# Nanobody variants against a peptidase S24-like protein

The target is a peptidase S24-like protein from Pseudonocardiaceae.

Target sequence: MSGAREPLVTRVVQLVRERLRDRWRRRPRRVLVRGSSMLPTLRDGDVVVALPGAAVRPGELALVRWPARPGQLSVKRAALAFDDGWFALGDAPAASTDSRTLGPAEALGPVRWRLWPHPARLRAR

Starting nanobody, numbered sequentially along the chain: QVQLQESGGGLVQPGGSLRLSCAASGGTSRGLLMSWVRQAPGEGREWVSSIKLDNGKTFYADSVKGRFTIARDNVKNTLYLLMDSLKSDDTAVYYCAKLTADSSLLYTFHWGQGTQVTVSS

Backbone model:
């Protein structure tokens, strides 16, 4: 027999907290672009918006994470879908460490807008 | 235009070995990457292995490390996949793929027709 039942008020508070955490995790997030891997599409110092949790489409920019480097996030182009993630590539091949060496990446969400220095929609290719 | 033609697939018992070949022709011999990708019936594509064309470094999916070896013969412009210790879940169509970039740095994946590997239980 499991333990004592939680009071209803405590259960409702836990459910509300879980929904607020889900909304927080899905909030649009500003991301600072570092390095030259996405030239000419994005430059070092660009500020872009990632949409965590939204589906990524082929050819879009995405915020990605590789299993081999779990603490490091990158903005790359989601070139080709696999069962275990996306082959994510920099637009500047010579300046990019990406799926060519790391294998498929986890796509955390698409990157569809640059906010700074000039607002622009970032299109799929 | 790049053309890729795989060969060497077949039926093999578990624990057996096969060597796949991919003859490349057309376009330039230089690209960015060549890869093996597999697809079992009713499933999506699974990346297997890659070799960088600039420096020859090789990379493998965890599911095949230690069992599969990718290699390239630059003179013959042929990509190989040596498969050892085959298991039933290696059964799939194996595709050769080549990644190229044009002068505008737009990527293109070129695909072969695939070759069937069947590991019978």
């Amino acid at each position: 027999m499991s333990g004592a039942r939680e009071p209803l008020v405590t259960r409702v508070v836990q459910l509300v907290r879980e929904r607020l955490r889900d909304r927080w995790r899905r909030r649009p997030r500003r991301v600072l672009v570092r390095g030259s891997s996405m030239l000419p599409t994005l430059r070092d110092g660009d500020v872009v918006v990632a949409l965590p949790g939204a589906a990524v489409r082929p050819g879009e920019l995405a915020l990605v994470r590789w299993p081999a480097r779990p603490g490091q996030l990158s903005v790359k182009r989601a070139a080709l879908a696999f069962d275990d993630g996306w082959f994510a590539l920099g637009d500047a091949p010579a300046a990019s460490t990406d799926s060519r060496t790391l294998g498929p990446a986890e796509a955390l969400g698409p990157v569809r807008w640059r906010l700074w220095p000039h607002p622009a929609r970032l299109r799929a290719r | 235009q790049v053309q890729l033609q795989e060969s060497g697939g077949g039926l093999v018992q578990p624990g057996g070995s096969l060597r796949l070949s991919c003859a490349a022709s057309g376009g330039t011999s230089r690209g960015l990457l060549m890869s093996w990708v597999r697809q079992a019936p009713g499933e999506g594509r699974e990346w297997v292995s890659s070799i960088k064309l600039d420096n020859g470094k090789t990379f493998y999916a965890d599911s095949v490390k230690g069992r599969f070896t990718i290699a390239r013969d630059n003179v013959k412009n042929t990509l190989y996949l040596l498969m050892d210790s085959l298991k039933s879940d290696d059964t799939a169509v194996y595709y050769c793929a080549k990644l190229t970039a044009d002068s505008s740095l737009l990527y293109t994946f070129h695909w072969g027709q695939g070759t069937q590997v069947t590991v019978s239980s």

All structures and binding outcomes described here are computed, not measured.

## Design 1: Leu33Thr/Phe59Ile/Leu99Gly

This design ranks far worse than the starting nanobody, which remains the running best. Originally, binder Leu33 packs against target Phe87 and Arg100, binder Phe59 against target Thr101, and binder Leu99 against target Leu89 and Arg100. The variant cannot be placed reliably, but shrinking both leucines plausibly removes nonpolar packing without compensation.

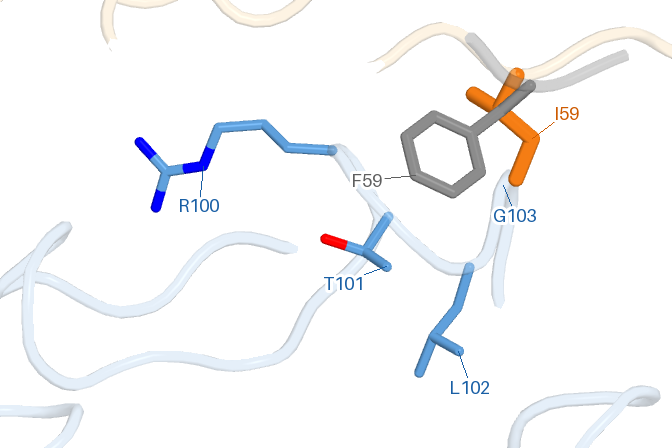
Phe59Ile, with the old side chain gray, the new one orange, and target Arg100, Thr101, Leu102 and Gly103 blue. Throughout, dashed lines are the polar contacts of just the one model drawn; a bond that most other predictions lack is treated as absent in the text.

## Design 2: Leu33Tyr/Phe59Ser/Leu106Trp

Predicted affinity falls sharply, and no dependable binding geometry emerges. In CDR1, tyrosine may be too bulky for the space binder Leu33 fills beside target Phe87. Binder Leu106 only grazes target Arg125, so it has little contact to lose.

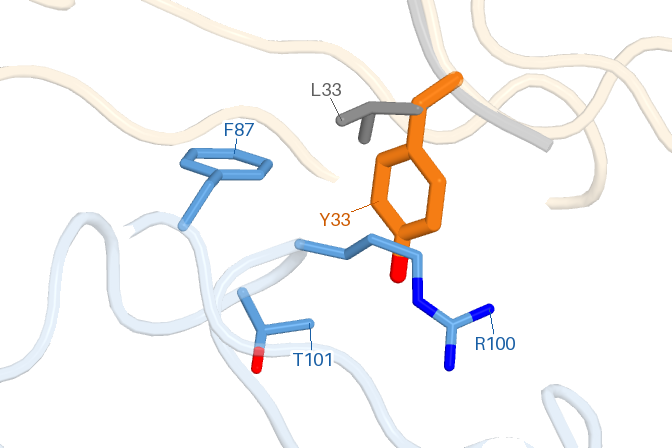
Leu33Tyr laid onto the earlier design's pose, with target Phe87, Arg100 and Thr101.

## Design 3: Phe59His/Tyr107Met/Phe109Tyr

These mutations are predicted to be harmful. Binder Tyr107 lies against target Leu89, Gly90 and Pro93 and donates a hydrogen bond to the Gly90 backbone, which methionine's side chain cannot do. Binder Phe109 meets target Leu80, Phe87 and Leu89, an oily setting that may disfavor an added hydroxyl. The new contacts are uncertain.

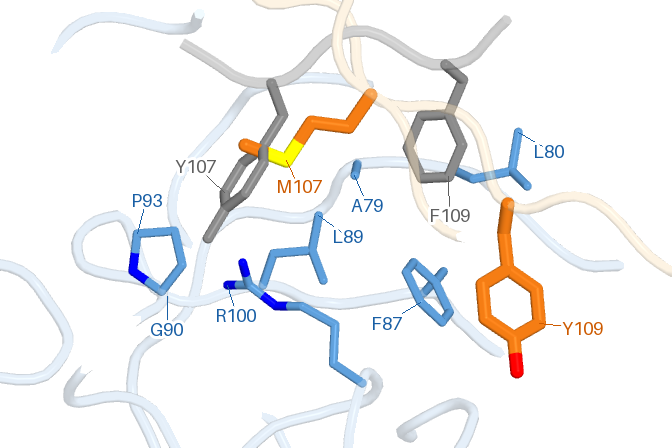
Tyr107Met/Phe109Tyr with target Leu80, Phe87, Leu89, Gly90 and Pro93.

## Design 4: Leu32His/Phe59Arg/Tyr107Arg

The variant ranks worse than the running best. Binder Leu32 and Tyr107 both rest on target Pro93, and their more polar replacements may cover its nonpolar ring less well. Without a trustworthy model of the complex, this remains a guess.

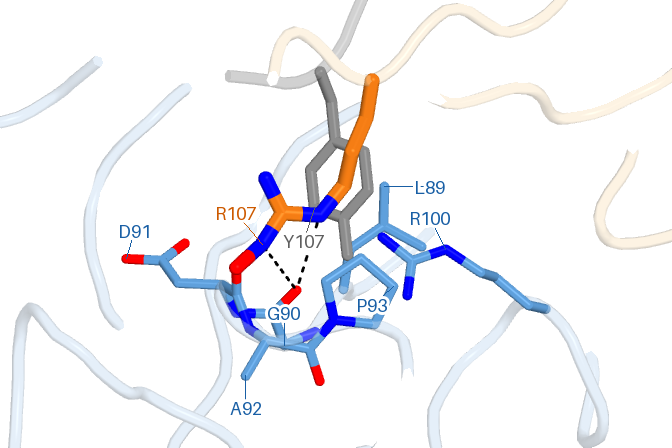
Tyr107Arg with target Leu89 through Pro93 and Arg100.

## Design 5: Leu32Phe/Leu105Ile/Tyr107Asn

The combination is predicted to be strongly deleterious. All three original binder residues touch target Pro93, and binder Leu105 also makes a backbone hydrogen bond to target Arg125. Reshaping the whole cluster may spoil its fit, but the variant's placement is unclear and no single mutation can be blamed.

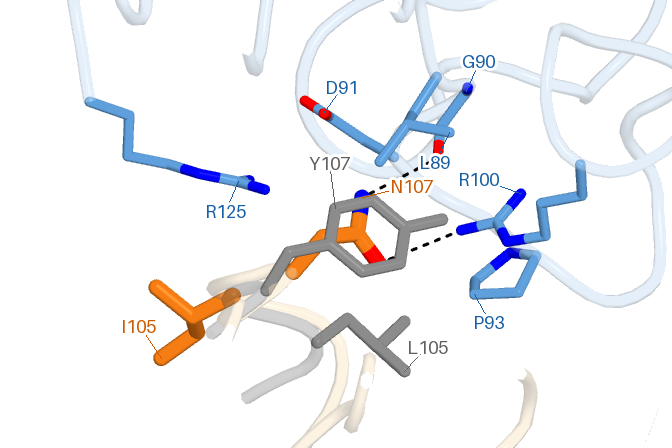
Leu105Ile/Tyr107Asn with target Leu89, Gly90, Pro93 and Arg125.

## Design 6: Leu33Arg/Leu106Tyr/Phe109Trp

Here predicted affinity falls steeply, with no convincing bound arrangement. Arginine at binder position 33 would bring positive charge near target Arg100, while tryptophan may crowd the hydrophobic patch that accommodates binder Phe109.

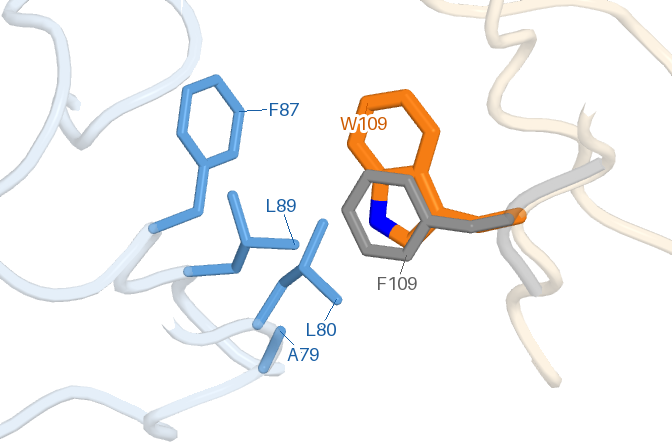
Phe109Trp laid onto the earlier design's pose, with target Ala79, Leu80, Phe87 and Leu89.

## Design 7: Leu32Trp/Leu33Ala/Phe59Asn

This set ranks worse, and its contacts are unresolved. Alanine probably cannot reach target Phe87 and Arg100 as binder Leu33 does, and a larger ring beside target Pro93 need not make up the difference.

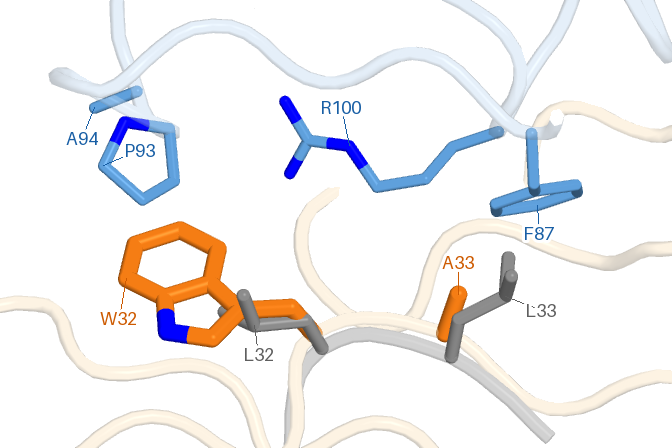
Leu32Trp/Leu33Ala with target Phe87, Pro93, Ala94 and Arg100.

## Design 8: Leu33Gln/Leu106Trp/Tyr107Leu

Together these are predicted to be very harmful. Glutamine would put a polar amide against target Phe87, and leucine lacks the hydroxyl available to binder Tyr107 for bonding to target Gly90. Either could matter, although the modelled complex is too uncertain to tell.

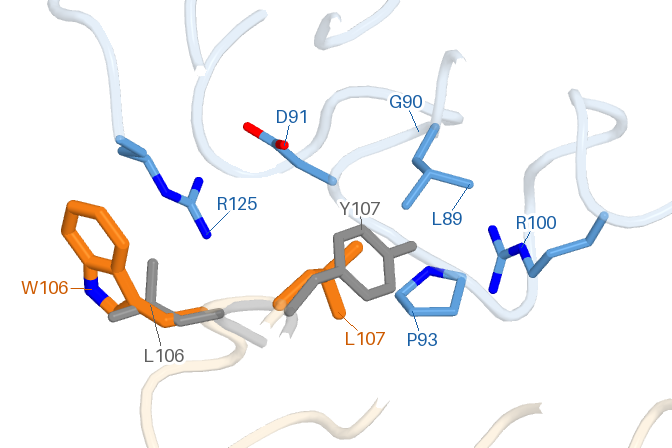
Leu106Trp/Tyr107Leu with target Leu89, Gly90, Pro93 and Arg125.

## Design 9: Leu33Tyr/Phe59Leu/Tyr107Trp

The design ranks far worse and has no well-defined pose. Larger side chains replace binder Leu33 and Tyr107, which already sit against target Phe87 and Leu89 respectively, so crowding is a reasonable inference.

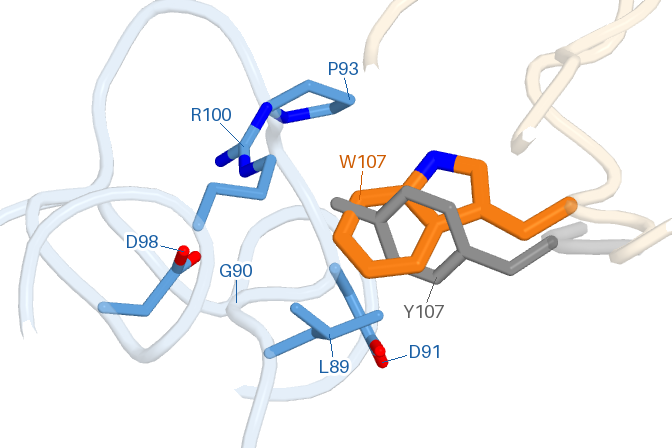
Tyr107Trp laid onto the earlier design's pose, with target Leu89, Gly90, Pro93 and Arg100.

## Design 10: Ser50Arg/Leu106Phe/Phe109Ile

A large fall in predicted affinity follows. Binder Ser50 just brushes target Phe87 and Arg100, where a long cation could clash or be repelled. Isoleucine may also cover the hydrophobic patch less fully than binder Phe109. No reliable structure is available to check either idea.

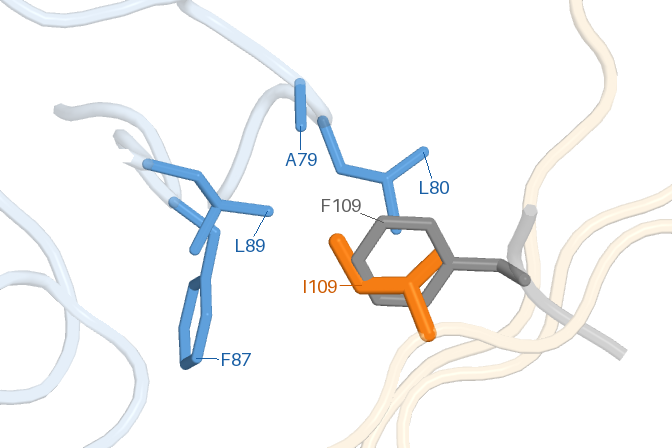
Phe109Ile with target Ala79, Leu80, Phe87 and Leu89.

## Design 11: Ala101Val/Leu105Gly/Leu106Arg

These CDR3 mutations are predicted to be beneficial, and all three carry forward into the new running best. Binder position 101 makes no persistent target contact before or after. Binder Gly105 gives up the leucine's packing on target Pro93 and the backbone hydrogen bond to target Arg125, while binder Arg106, like its predecessor, only skims Arg125.

The contacts do not explain the gain. Glycine might let the loop adopt a more favorable shape, and arginine may suit a largely exposed position better than leucine.

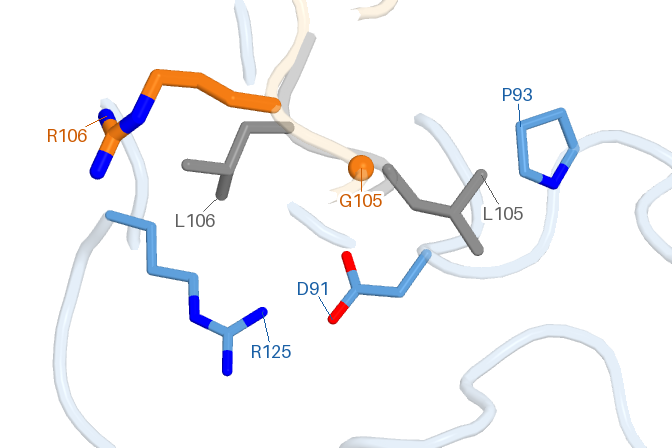
Leu105Gly/Leu106Arg with target Asp91, Pro93 and Arg125.

## Design 12: Asp54Ser/Arg106Glu/Thr108Ser

Against the new running best, this design ranks far worse. Binder positions 54 and 108 have no lasting target contact in either form. Binder Glu106 might be expected to pair with target Arg125, yet it makes only the same glancing contact as arginine. Nearby opposite charges do not guarantee a salt bridge, and the contacts leave the loss unexplained.

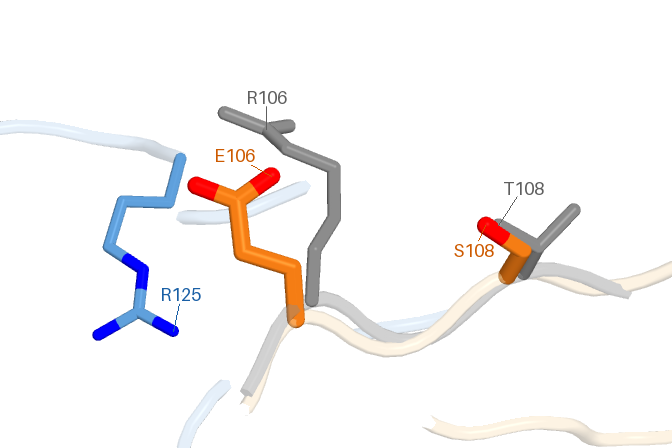
Arg106Glu/Thr108Ser with target Arg125.

## Design 13: Leu33Tyr/Phe59Val/Phe109Trp

The mutations are predicted to be highly deleterious. In the running best, binder Phe109 nestles among target Ala79, Leu80, Phe87 and Leu89, and binder Leu33 also meets Phe87. Enlarging both may overfill this region, though the variant cannot be positioned with confidence.

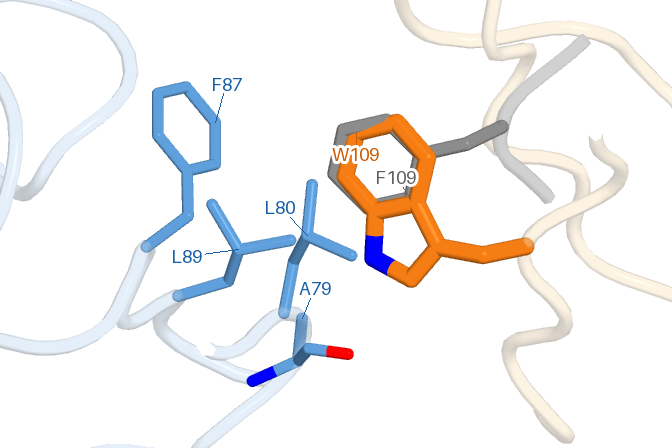
Phe109Trp with target Ala79, Leu80, Phe87 and Leu89.

## Design 14: Phe59Lys/Leu99Glu/Tyr107Asn

Predicted affinity rises, and this design becomes the running best. Binder Glu99 trades the leucine's packing against target Leu89 and Arg100 for a salt bridge with Arg100. Binder Lys59 lies against target Leu102, whereas the phenylalanine met target Thr101. Binder Asn107 loses the tyrosine's packing and hydrogen bond, and only lightly touches target Leu89, Arg100 and Arg125.

Elsewhere, binder Phe109 loses its packing against target Ala79 and Phe87, and binder Arg106 comes close to the like charge of target Arg125. The salt bridge plausibly outweighs these apparent costs, but the three mutations arrive together and none can take sole credit.

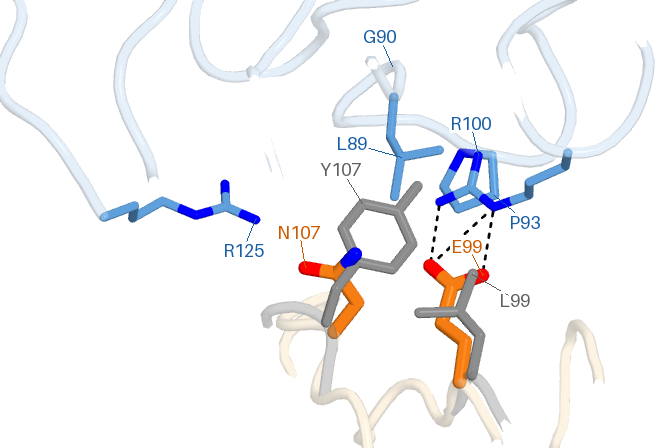
Leu99Glu/Tyr107Asn with target Leu89, Gly90, Pro93, Arg100 and Arg125.

## Design 15: Lys59Phe/Arg106Val/Asn107Tyr

This variant ranks far worse than the running best, and its binding mode is uncertain. It restores two original aromatics while removing binder Lys59 from target Leu102 and binder Arg106 from its packing against target Arg125. Binder Glu99 is retained, so that residue alone appears insufficient.

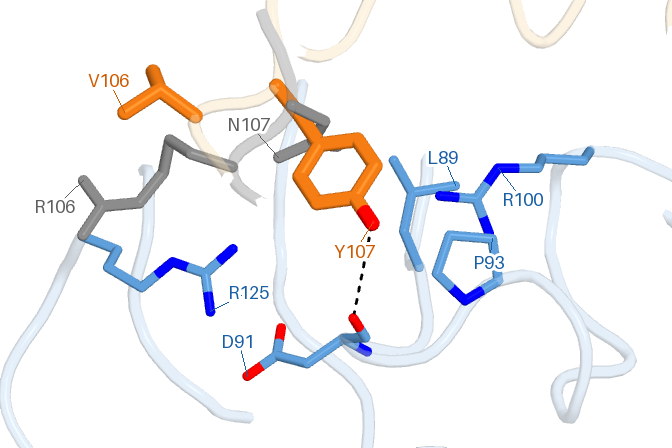
Arg106Val/Asn107Tyr with target Leu89, Pro93, Arg100 and Arg125.

## Design 16: Met34Glu/Lys52Phe/Arg106Lys

Predicted affinity falls a long way, leaving no credible pose. Binder Lys52 has only marginal contact with target Arg100 and Thr101, and binder Lys106 preserves the arginine's charge. Binder Met34 makes no stable target contact, but this position usually points into a nanobody's core, where glutamate could destabilize the fold.

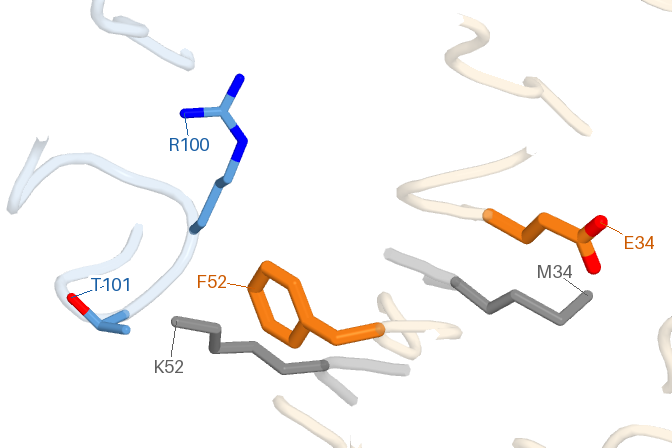
Met34Glu/Lys52Phe with target Arg100 and Thr101.

## Design 17: Ser50Thr/Glu99Leu/Phe109Tyr

These changes are predicted to be severely harmful. Leucine cannot keep binder Glu99's salt bridge to target Arg100, tyrosine would add a hydroxyl near target Leu80 and Leu89, and threonine would add bulk near target Phe87. The outcome fits a useful role for the salt bridge, but the new contacts are unknown and the effects cannot be separated.

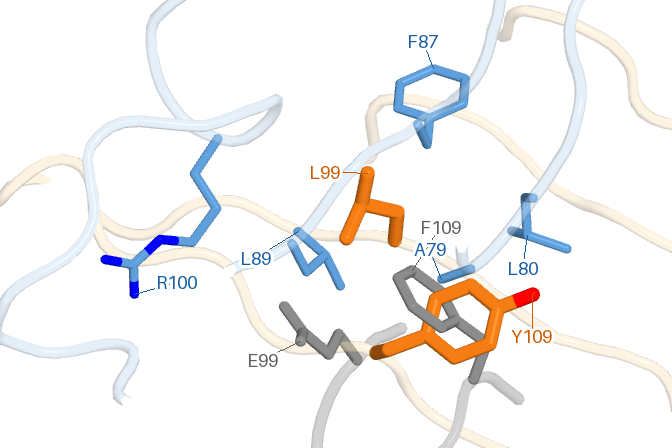
Glu99Leu/Phe109Tyr with target Leu80, Phe87, Leu89 and Arg100.

## The final design and what the target favors

Design 14 is the best overall and ranks far better than the start, with a confidently predicted interface. It carries Phe59Lys/Leu99Glu/Ala101Val/Leu105Gly/Leu106Arg/Tyr107Asn.

Final sequence: QVQLQESGGGLVQPGGSLRLSCAASGGTSRGLLMSWVRQAPGEGREWVSSIKLDNGKTKYADSVKGRFTIARDNVKNTLYLLMDSLKSDDTAVYYCAKETVDSSGRNTFHWGQGTQVTVSS

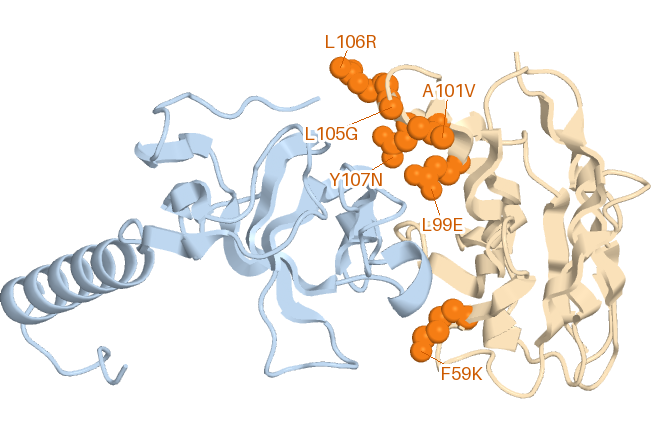
The final complex, with the target pale blue, the binder pale orange, and side chains that differ from the start as orange spheres.

Much of the modelled interface rests on the framework. Binder Val37, Arg45 and Trp47 gather around target Phe82, binder Trp111 covers target Leu80, and binder Gly44 and Arg45 make backbone hydrogen bonds to target Asp83. These binder positions are never varied, so their preferences are untested.

In the loops, the predictions favor keeping binder Leu32 on target Pro93, binder Leu33 on target Phe87 and Arg100, and binder Phe109 on target Leu80 and Leu89. Every design that alters any of them ranks worse, although always with other mutations present. Around these hydrophobic contacts, they favor a polar combination: binder Glu99 paired with target Arg100, binder Lys59 along target Leu102, and the small binder Asn107. Binder Val101, Gly105 and Arg106 are also favored as a group, for reasons the contacts do not reveal.

The predictions argue against resizing or adding polarity to binder positions 33 and 109, against charging a probable core residue, and against assuming that an acid at binder position 106 will pair with target Arg125.